Student: What is the target?

Tutor: A glutaredoxin from Pseudonocardiaceae, one of a family of small redox proteins.

Student: The binder is an antibody Fv, with a heavy chain (HC) and a light chain (LC), each numbered sequentially.

Target: MHQVTVMTRQGCPACERAERDVARICAEVGAEWAACDVDTDPEWRAEYGDRVPVILVDGAEHGYWSVEEDRLRRALA

Starting design: VH: QVQLQQSGADLVRPGASVKLSCTASGFTFTMHDIHWVKQRPEQGLEWIGRIYPGNGDTKYAPKFQDKATLTADTSSNTAYLQLSSLTSEDTAVYYCGRDHNFASWGQGTTLTVSS VL: DIVMTQSQKLMSTSVGDRVSITCKASQIIGTKLAWYQQKPGQSPKPLIYLADLRQTGVPDRFTGSGSGTDFTLTINNVQSDDLADYFCLQSYSKPLTFGAGTKLELK

Modelled complex:
């Protein structure tokens, strides 16, 4: 079972698009997902804050700014 | 598969404290927020706050800042809601939920505060 | 705090009808809106998240629409099992806030 995490920020249209794509893909393949607000943790803000949305798969950085659907589906296979 | 199992109904006296539990299974507890809400028939649903068990970070609604304390025990996959200085206004059903979209809800815990 | 307004507190309908339940946010919330169904004595059941995505297992006669401030849950071909309270939730900003609910009953 894989876990996708979207590192997001409030008021970020690209983050909303990424969250929608992740939600749809994860529902189709049976993966779990969550969105995390980078501004609630100083270490998240430092690591991800300048590059939101950041997509993590099982805790490891997979991509940023947008969801590459085919690549994400392959990582969740 | 995803389950949030809450502690049973409780009857307490005004002025006391109570600690309600929410035990998670079927997902990685440290990678998801656990949220708490209060439901009363005439006031509807009110968000109390959330905790991220992975780092212990909490956020509270201002109304509950001095009433509620959220904690989590990652060894038992259990989130807790502690309510202090109980009054009759705290009589309610309390739910836990997973993540901001509440895709999973606990079954609810009825708390009755009776003088 | 973002206020979520459901102007219809009670709606009467008949089996087979189409019903639309509305929810209005006091500020722009994008698509960060969810819909829930609740029956007496039960926990809420998720229906729609991110304004228009159906939760797994929810029949396709339930649809969500809207963005920004105005959102609608539409129930096509209402069944007797759909009689319940329906409420929205915004997750755009904390504190998360809920609509007061719309009760759907049989005429």
């Amino acid at each position: 079972m894989h876990q996708v995490t979207v590192m997001t920020r409030q008021g970020c249209p690209a983050c909303e698009r990424a969250e929608r794509d992740v939600a749809r893909i994860c529902a189709e393949v049976g993966a779990e997902w969550a969105a995390c607000d980078v501004d609630t943790d100083p270490e998240w803000r430092a690591e991800y804050g300048d590059r939101v949305p950041v997509i993590l798969v099982d805790g490891a950085e997979h991509g940023y700014w947008s969801v590459e659907e085919d690549r994400l589906r392959r990582a969740l296979a | 598969q995803v389950q949030l199992q809450q502690s049973g109904a409780d009857l307490v006296r005004p002025g006391a404290s109570v600690k309600l539990s929410c035990t998670a299974s079927g997902f990685t507890f440290t990678m998801h927020d656990i949220h708490w809400v209060k439901q009363r028939p005439e006031q509807g649903l009110e968000w109390i706050g959330r905790i991220y068990p992975g780092n212990g970070d909490t956020k509270y609604a201002p109304k509950f800042q001095d009433k509620a304390t959220l904690t989590a025990d990652t060894s038992s996959n259990t989130a807790y809601l502690q309510l202090s200085s109980l009054t009759s206004e705290d009589t309610a059903v309390y739910y836990c939920g997973r993540d901001h979209n509440f895709a999973s809800w606990g079954q609810g815990t009825t708390l009755t505060v009776s003088s | 705090d973002i206020v979520m307004t459901q102007s219809q507190k009670l709606m009467s309908t008949s089996v087979g009808d189409r019903v639309s339940i509305t929810c209005k946010a006091s500020q722009i919330i994008g698509t960060k809106l969810a819909w829930y169904q609740q029956k007496p004595g039960q926990s809420p059941k998720p229906l729609i998240y991110l304004a228009d995505l159906r939760q797994t297992g929810v029949p396709d006669r339930f649809t969500g629409s809207g963005s920004g401030t105005d959102f609608t849950l539409t129930i096509n071909n209402v069944q007797s099992d759909d009689l319940a309270d329906y409420f929205c939730l915004q997750s755009y900003s904390k504190p998360l806030t809920f609509g007061a609910g719309t009760k759907l009953e049989l005429k």

Where is the site?

Tutor: The LC faces the target helix carrying Glu19 and Arg20, while the HC covers strand residues Gln3, Glu32 and Cys36 and reaches Trp44. All structures and binding effects here are computed estimates awaiting experimental confirmation.

Student: Good or bad for binding: HC Tyr52 to Asn, Asn55 to Ser and Asp99 to Ala, with LC Leu53 to Pro?

Tutor: Bad, by prediction. In CDR-H2, Asn52 and Ser55 hydrogen-bond to target Thr40, but Tyr52's packing against Cys36 and Trp44 disappears. Ala99 remains peripheral and Pro53 meets Arg20. The antibody shifts, costing HC His32 its bond to Gln3. The new polar contacts apparently cannot compensate.

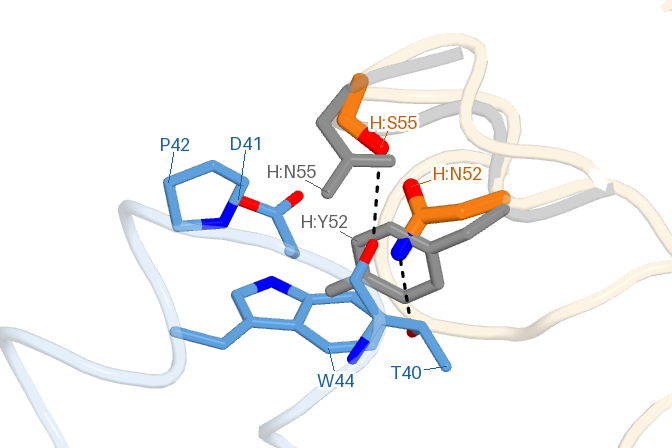
HC Tyr52 to Asn and Asn55 to Ser near target Thr40, Asp41 and Trp44, with old side chains gray, new ones orange and target residues blue. These views use one predicted model apiece and draw its polar contacts as dashes; the text goes by what most predictions agree on, which may be fewer bonds.

Student: Describe how a variant with LC Thr31 to Tyr and Leu53 to Phe binds.

Tutor: More tightly than the start, in the prediction. Both old residues only grazed the helix. Now Tyr31 in CDR-L1 lies against target Glu16 and Arg20, and Phe53 in CDR-L2 covers Arg20, Ala23 and Arg24. Rings plausibly suit the flat, partly nonpolar arginine side chains. This becomes the working design.

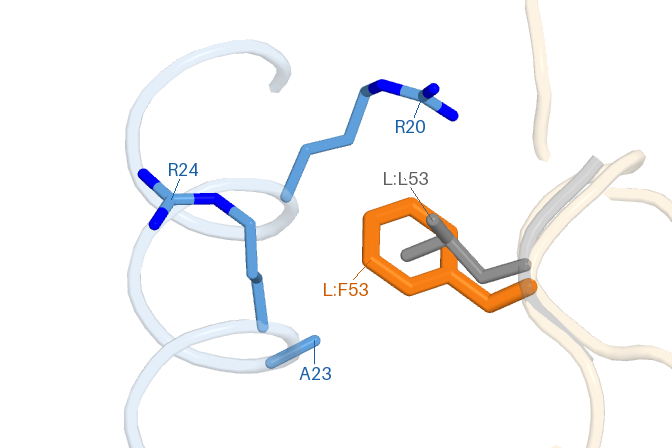
LC Leu53 to Phe beside target Arg20, Ala23 and Arg24.

Student: Where does HC Met31 to Phe, Tyr52 to Leu and Asp99 to Glu, plus LC Tyr49 to Phe, land?

Tutor: On par with the working design, as modelled, so it is not kept. In a shifted pose, Phe31 in CDR-H1 extends from target Gln3 onto Glu32, Trp33 and Ala34, and framework Phe49 settles against Ala23 and Trp33. Leu52 loses Cys36 and Trp44, while Glu99 stays marginal. Gains and losses may cancel.

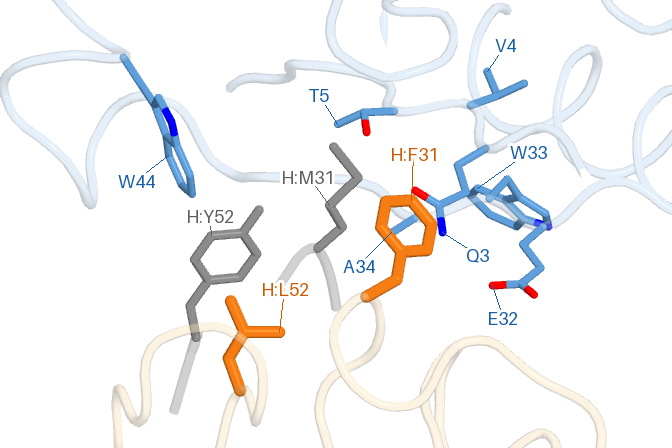
HC Met31 to Phe and Tyr52 to Leu with target Gln3, Glu32, Trp33, Ala34 and Trp44.

Student: Is LC Tyr31 to Glu with Lys32 to Val worth synthesizing for tighter binding?

Tutor: No, predicted binding is far worse, with no reliable placement. Lys32 had formed a salt bridge with target Glu19, and Tyr31 had rested on Glu16. Removing a positive charge and adding a negative one probably suits this acidic patch poorly.

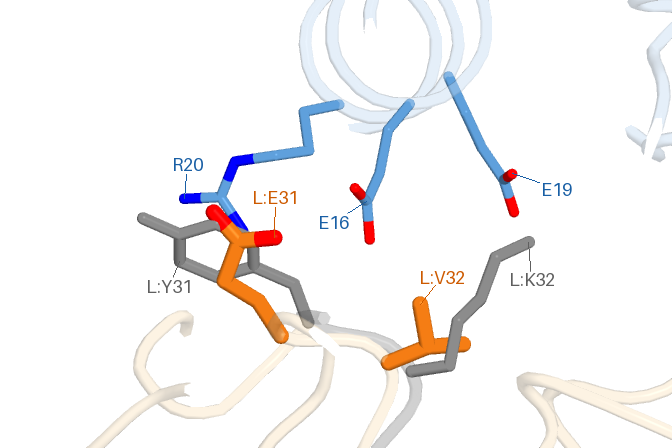
LC Tyr31 to Glu and Lys32 to Val, overlaid on the earlier pose near target Glu16, Glu19 and Arg20.

Student: Suppose someone swapped in HC Arg50 to Leu and Asp99 to Glu. An upgrade?

Tutor: No, a large predicted downgrade, leaving the pose uncertain. Arg50 in CDR-H2 only brushed target Thr40, and Asp99 in CDR-H3 only brushed Trp33 and Ala34, so the contacts don't explain it.

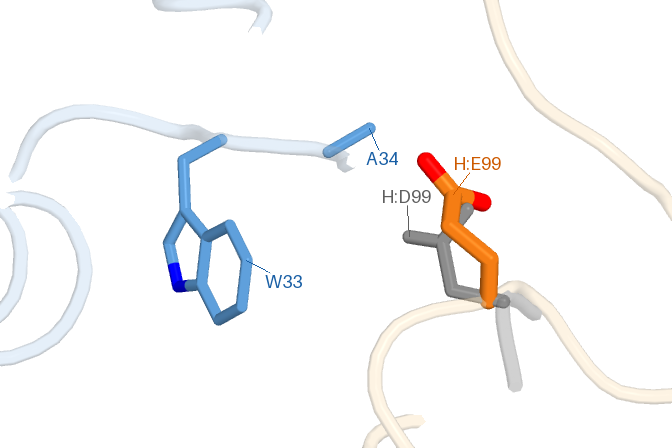
HC Asp99 to Glu, overlaid on the earlier pose beside target Trp33 and Ala34.

Student: Good or bad: HC Thr28 to Ile and Asn101 to Val?

Tutor: Good, the prediction says, and both join the working design. In CDR-H3, Val101 nestles against target Trp33, which Asn101 hardly reached; a nonpolar side chain should suit that ring. Ile28 in CDR-H1 skims Gln3, where Thr28 had no stable contact. Their separate shares are unknown.

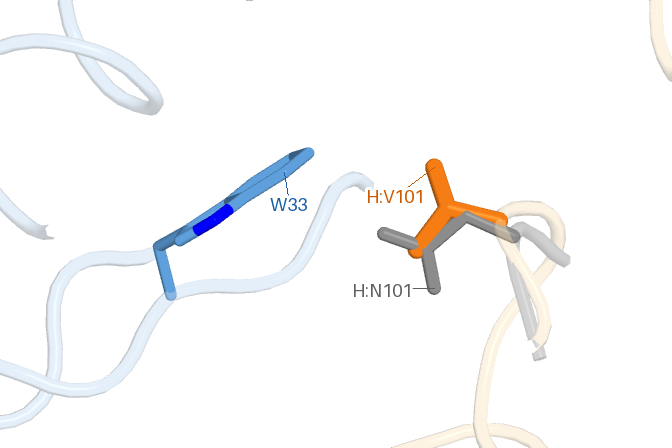
HC Asn101 to Val beside target Trp33.

Student: How does a variant with HC Arg98 to Pro and Asp99 to Arg compare?

Tutor: It is predicted to bind far more weakly and has no dependable pose. Arg98's salt bridge to target Glu32 is removed, and an arginine one position along apparently cannot substitute. Proline may also distort CDR-H3.

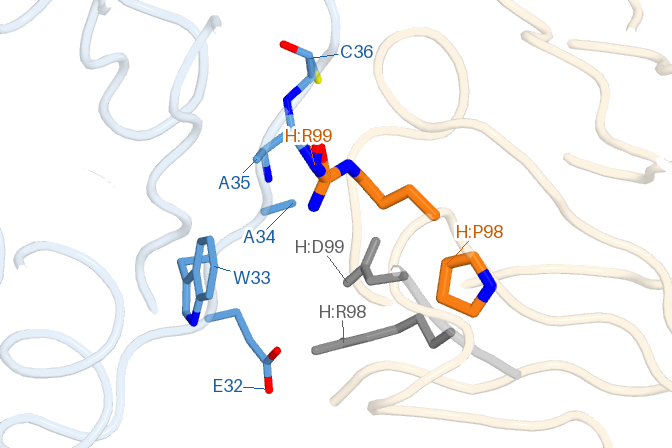
HC Arg98 to Pro and Asp99 to Arg along target Glu32 through Cys36.

Student: Where does HC Tyr52 to Phe with LC Asp52 to Trp land?

Tutor: Far below the working design in the prediction, without a convincing placement. Phe keeps the ring that lay against target Cys36 and Trp44. Trp replaces the charge paired with Arg20 by a bulky neutral group, making it the likelier cause.

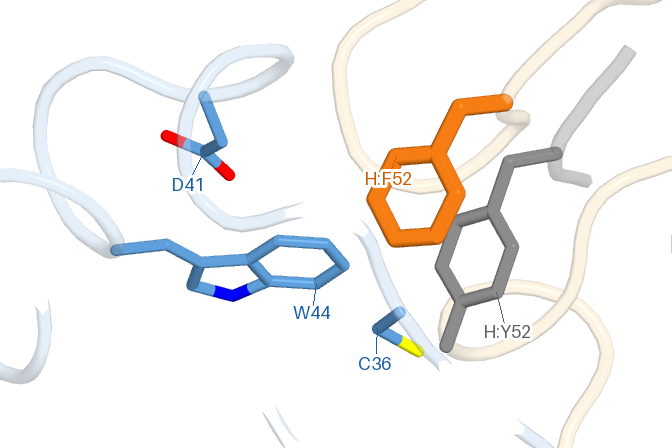
HC Tyr52 to Phe near target Cys36, Asp41 and Trp44.

Student: Is HC His32 to Tyr, with LC Tyr31 to Glu, Lys32 to Asp and Phe53 to Leu, worth making?

Tutor: No, computed binding falls steeply and no clear pose emerges. His32 had hydrogen-bonded to target Gln3, both LC rings had covered Arg20, and Lys32 had paired with Glu19. Two new acids near Glu19 could repel it, though four mutations blur the cause.

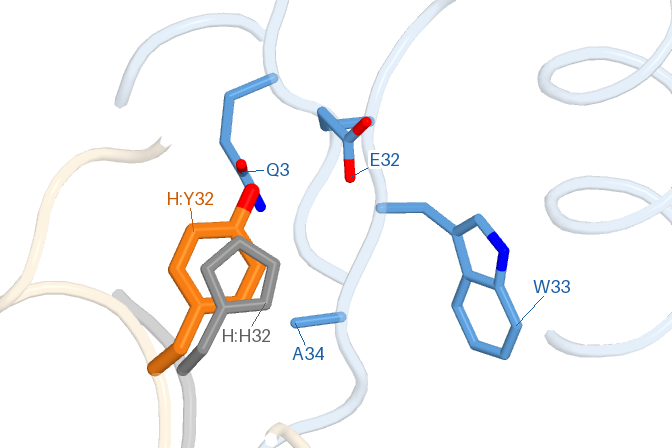
HC His32 to Tyr, overlaid on the earlier pose near target Gln3, Glu32 and Ala34.

Student: Would LC Leu50 to His, Asp52 to Glu, Tyr92 to Arg and Ser93 to Asp be an upgrade?

Tutor: No, a severe predicted downgrade with an unresolved pose. Leu50 had fitted against target Glu19, Arg20 and Trp33, where polar histidine may sit badly. Glu52 keeps the charge that met Arg20 but changes its reach. CDR-L3 also loses the ring against Gln10 and gains two charges.

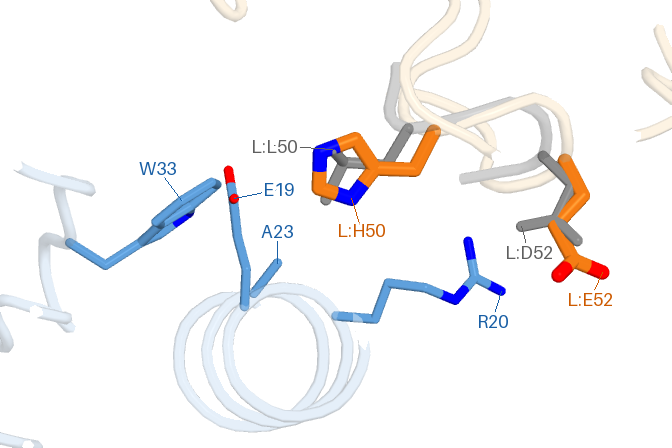
LC Leu50 to His and Asp52 to Glu, overlaid on the earlier pose near target Glu19, Arg20 and Trp33.

Student: Good or bad: reverting HC Val101 to Asn and LC Tyr31 to Thr?

Tutor: Neither, by prediction, so the working design stands. Asn101 loosens the contact with target Trp33, while Thr31 still lies against Arg20 and adds hydrogen bonds to it and Glu16. These may offset each other, or both may matter little.

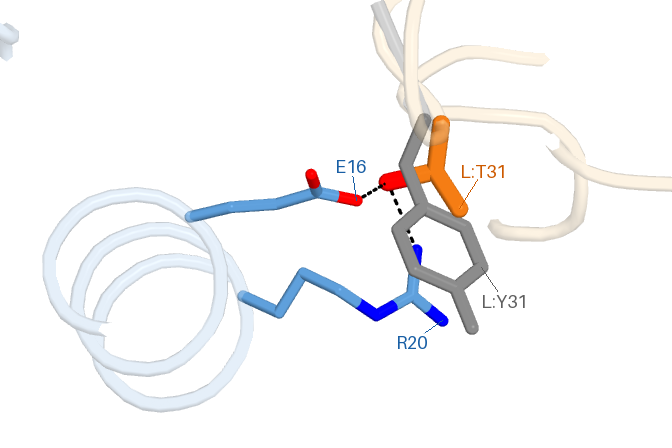
LC Tyr31 to Thr beside target Glu16 and Arg20.

Student: Describe binding with LC Phe53 to Leu and Tyr92 to Leu.

Tutor: Weaker than the working design, as computed. Leu53 retains target Ala23 and Arg24 but loses Arg20. Leu92 keeps a backbone hydrogen bond to Gln10 without the packing. Leucine seems to cover these surfaces less well than a ring.

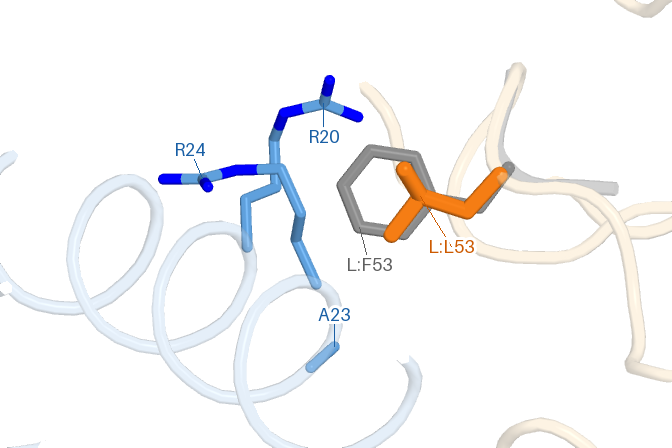
LC Phe53 to Leu beside target Arg20, Ala23 and Arg24.

Student: Where does HC Tyr52 to Phe and Asp57 to Asn, with LC Gly30 to Met and Tyr31 to Thr, land?

Tutor: Above the working design in the prediction, and it takes over. Met30 in CDR-L1 reaches target Gly11, Pro13 and Glu16, surface that glycine left largely uncovered. Thr31 hydrogen-bonds to Glu16 and Arg20, and LC Lys32 gains a salt bridge to Glu16. In CDR-H2, Asn57 bonds to the backbone of Thr40, which Asp57 only grazed. Phe52 keeps Cys36 and Trp44, so the hydroxyl looks dispensable. The credit belongs to the set.

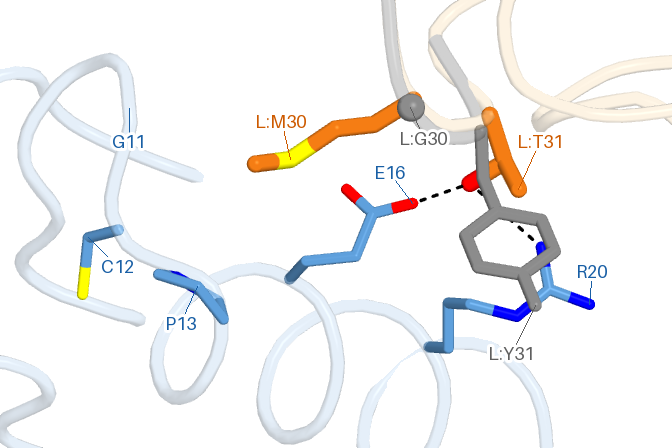
LC Gly30 to Met and Tyr31 to Thr near target Gly11, Pro13, Glu16 and Arg20.

Student: Is HC Asn57 to His, with LC Tyr49 to Arg, Phe53 to Met and Tyr92 to His, worth synthesizing?

Tutor: No, it is expected to bind far worse and finds no trustworthy pose. It replaces the residue bonded to target Thr40 and the rings against Trp33, Arg20 and Gln10. Arg49 also brings positive charge near the helix arginines, which may add repulsion.

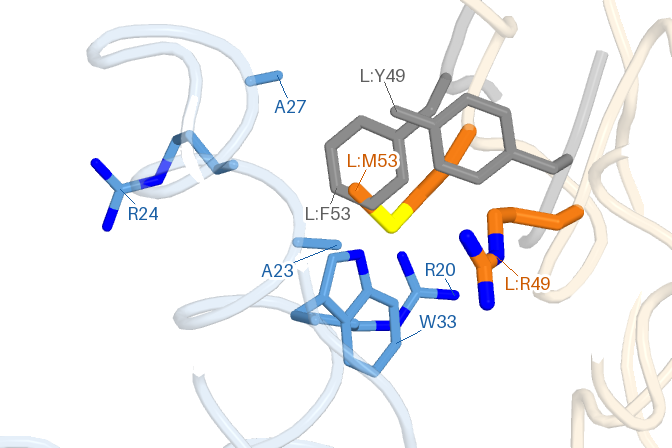
LC Tyr49 to Arg and Phe53 to Met near target Arg20, Arg24 and Trp33.

Student: Suppose we swap in LC Tyr49 to Trp and Asp52 to Gln. An upgrade?

Tutor: No, a large computed downgrade, with the placement in doubt. Neutral Gln52 cannot keep the salt bridge to target Arg20, and Trp49 may crowd Trp33, where tyrosine fitted.

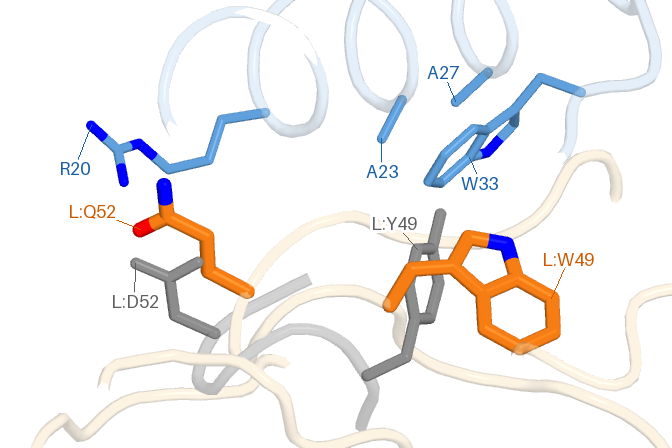
LC Tyr49 to Trp and Asp52 to Gln near target Arg20 and Trp33.

Student: Good or bad: HC Asp99 to Asn and LC Phe53 to Trp?

Tutor: Very bad, by prediction, with no settled pose. Tryptophan may be too large for Phe53's place against target Arg20, Ala23 and Arg24. Asp99 scarcely met the target, but might support its own loop.

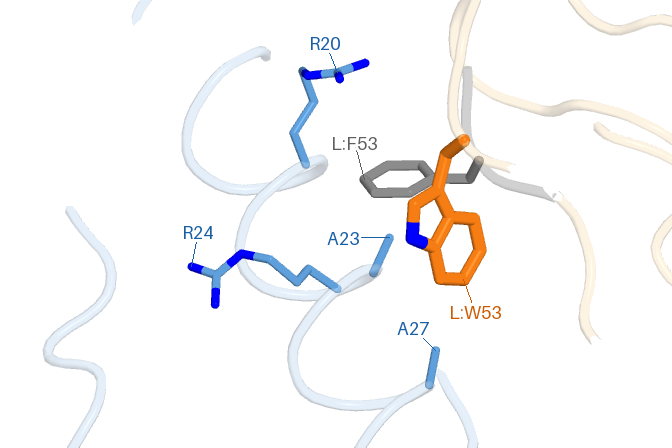
LC Phe53 to Trp, overlaid on the earlier pose beside target Arg20, Ala23 and Arg24.

Student: How does HC Met31 to Asn, His32 to Ile and Arg50 to Ala, with LC Tyr92 to Leu, compare?

Tutor: Predicted binding is far weaker. Asn31 gives up methionine's packing on target Gln3, and Ile32 still touches Gln3 but cannot replace histidine's hydrogen bond. Ala50 loses the bond Arg50 now makes to Thr40, and Leu92 only skims Gln10. Contacts elsewhere with Glu16, Glu19 and Trp33 also go, suggesting widespread loosening.

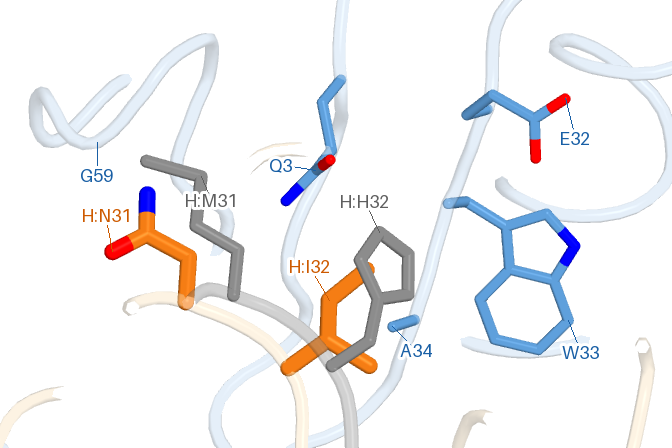
HC Met31 to Asn and His32 to Ile near target Gln3 and Ala34.

Student: Where does LC Thr31 to Val with Tyr92 to Phe land?

Tutor: Below the working design, as modelled. Phe92 still lies against target Gln10 and adds Gly11. Valine resembles threonine but lacks its hydroxyl, so the side-chain hydrogen bonds to Glu16 and Arg20 vanish, as does the Lys32 bridge to Glu16. That polar loss is the likelier explanation.

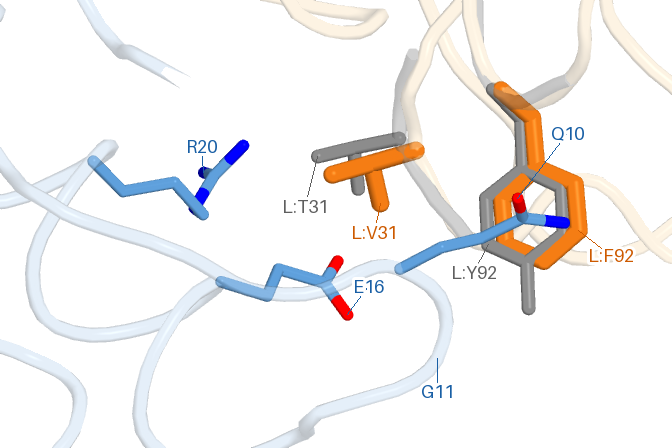
LC Thr31 to Val and Tyr92 to Phe near target Gln10, Gly11, Glu16 and Arg20.

Student: Which design is best overall?

Tutor: The working design, carrying HC Ile28, Phe52, Asn57 and Val101 with LC Met30 and Phe53. It has a confidently modelled interface and is predicted to bind far better than the start.

Final design: VH: QVQLQQSGADLVRPGASVKLSCTASGFIFTMHDIHWVKQRPEQGLEWIGRIFPGNGNTKYAPKFQDKATLTADTSSNTAYLQLSSLTSEDTAVYYCGRDHVFASWGQGTTLTVSS VL: DIVMTQSQKLMSTSVGDRVSITCKASQIIMTKLAWYQQKPGQSPKPLIYLADFRQTGVPDRFTGSGSGTDFTLTINNVQSDDLADYFCLQSYSKPLTFGAGTKLELK

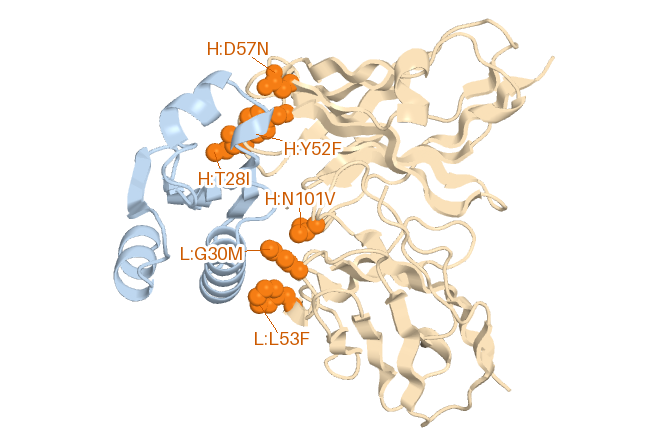
The final complex, with the target pale blue, the binder pale orange and side chains differing from the start as orange spheres.

Student: So what does this target want?

Tutor: Along the helix, the predictions favor matched charges: LC Lys32 for target Glu16 and Glu19, and LC Asp52 for Arg20, with LC Thr31 hydrogen-bonding between them. Around these they favor packing from LC Met30, Leu50 and Phe53, plus rings at LC 49 and 92.

Elsewhere, they favor HC Arg98 for target Glu32, His32 for Gln3, nonpolar Val101 for Trp33, an aromatic HC 52 for Cys36 and Trp44, and hydrogen bonds from Arg50 and Asn57 to Thr40.

They argue against acids at LC 31 and 32, replacing the salt-bridging residues, and tryptophan at LC 49, 52 or 53. Because every variant combined mutations, each single-position preference remains an inference.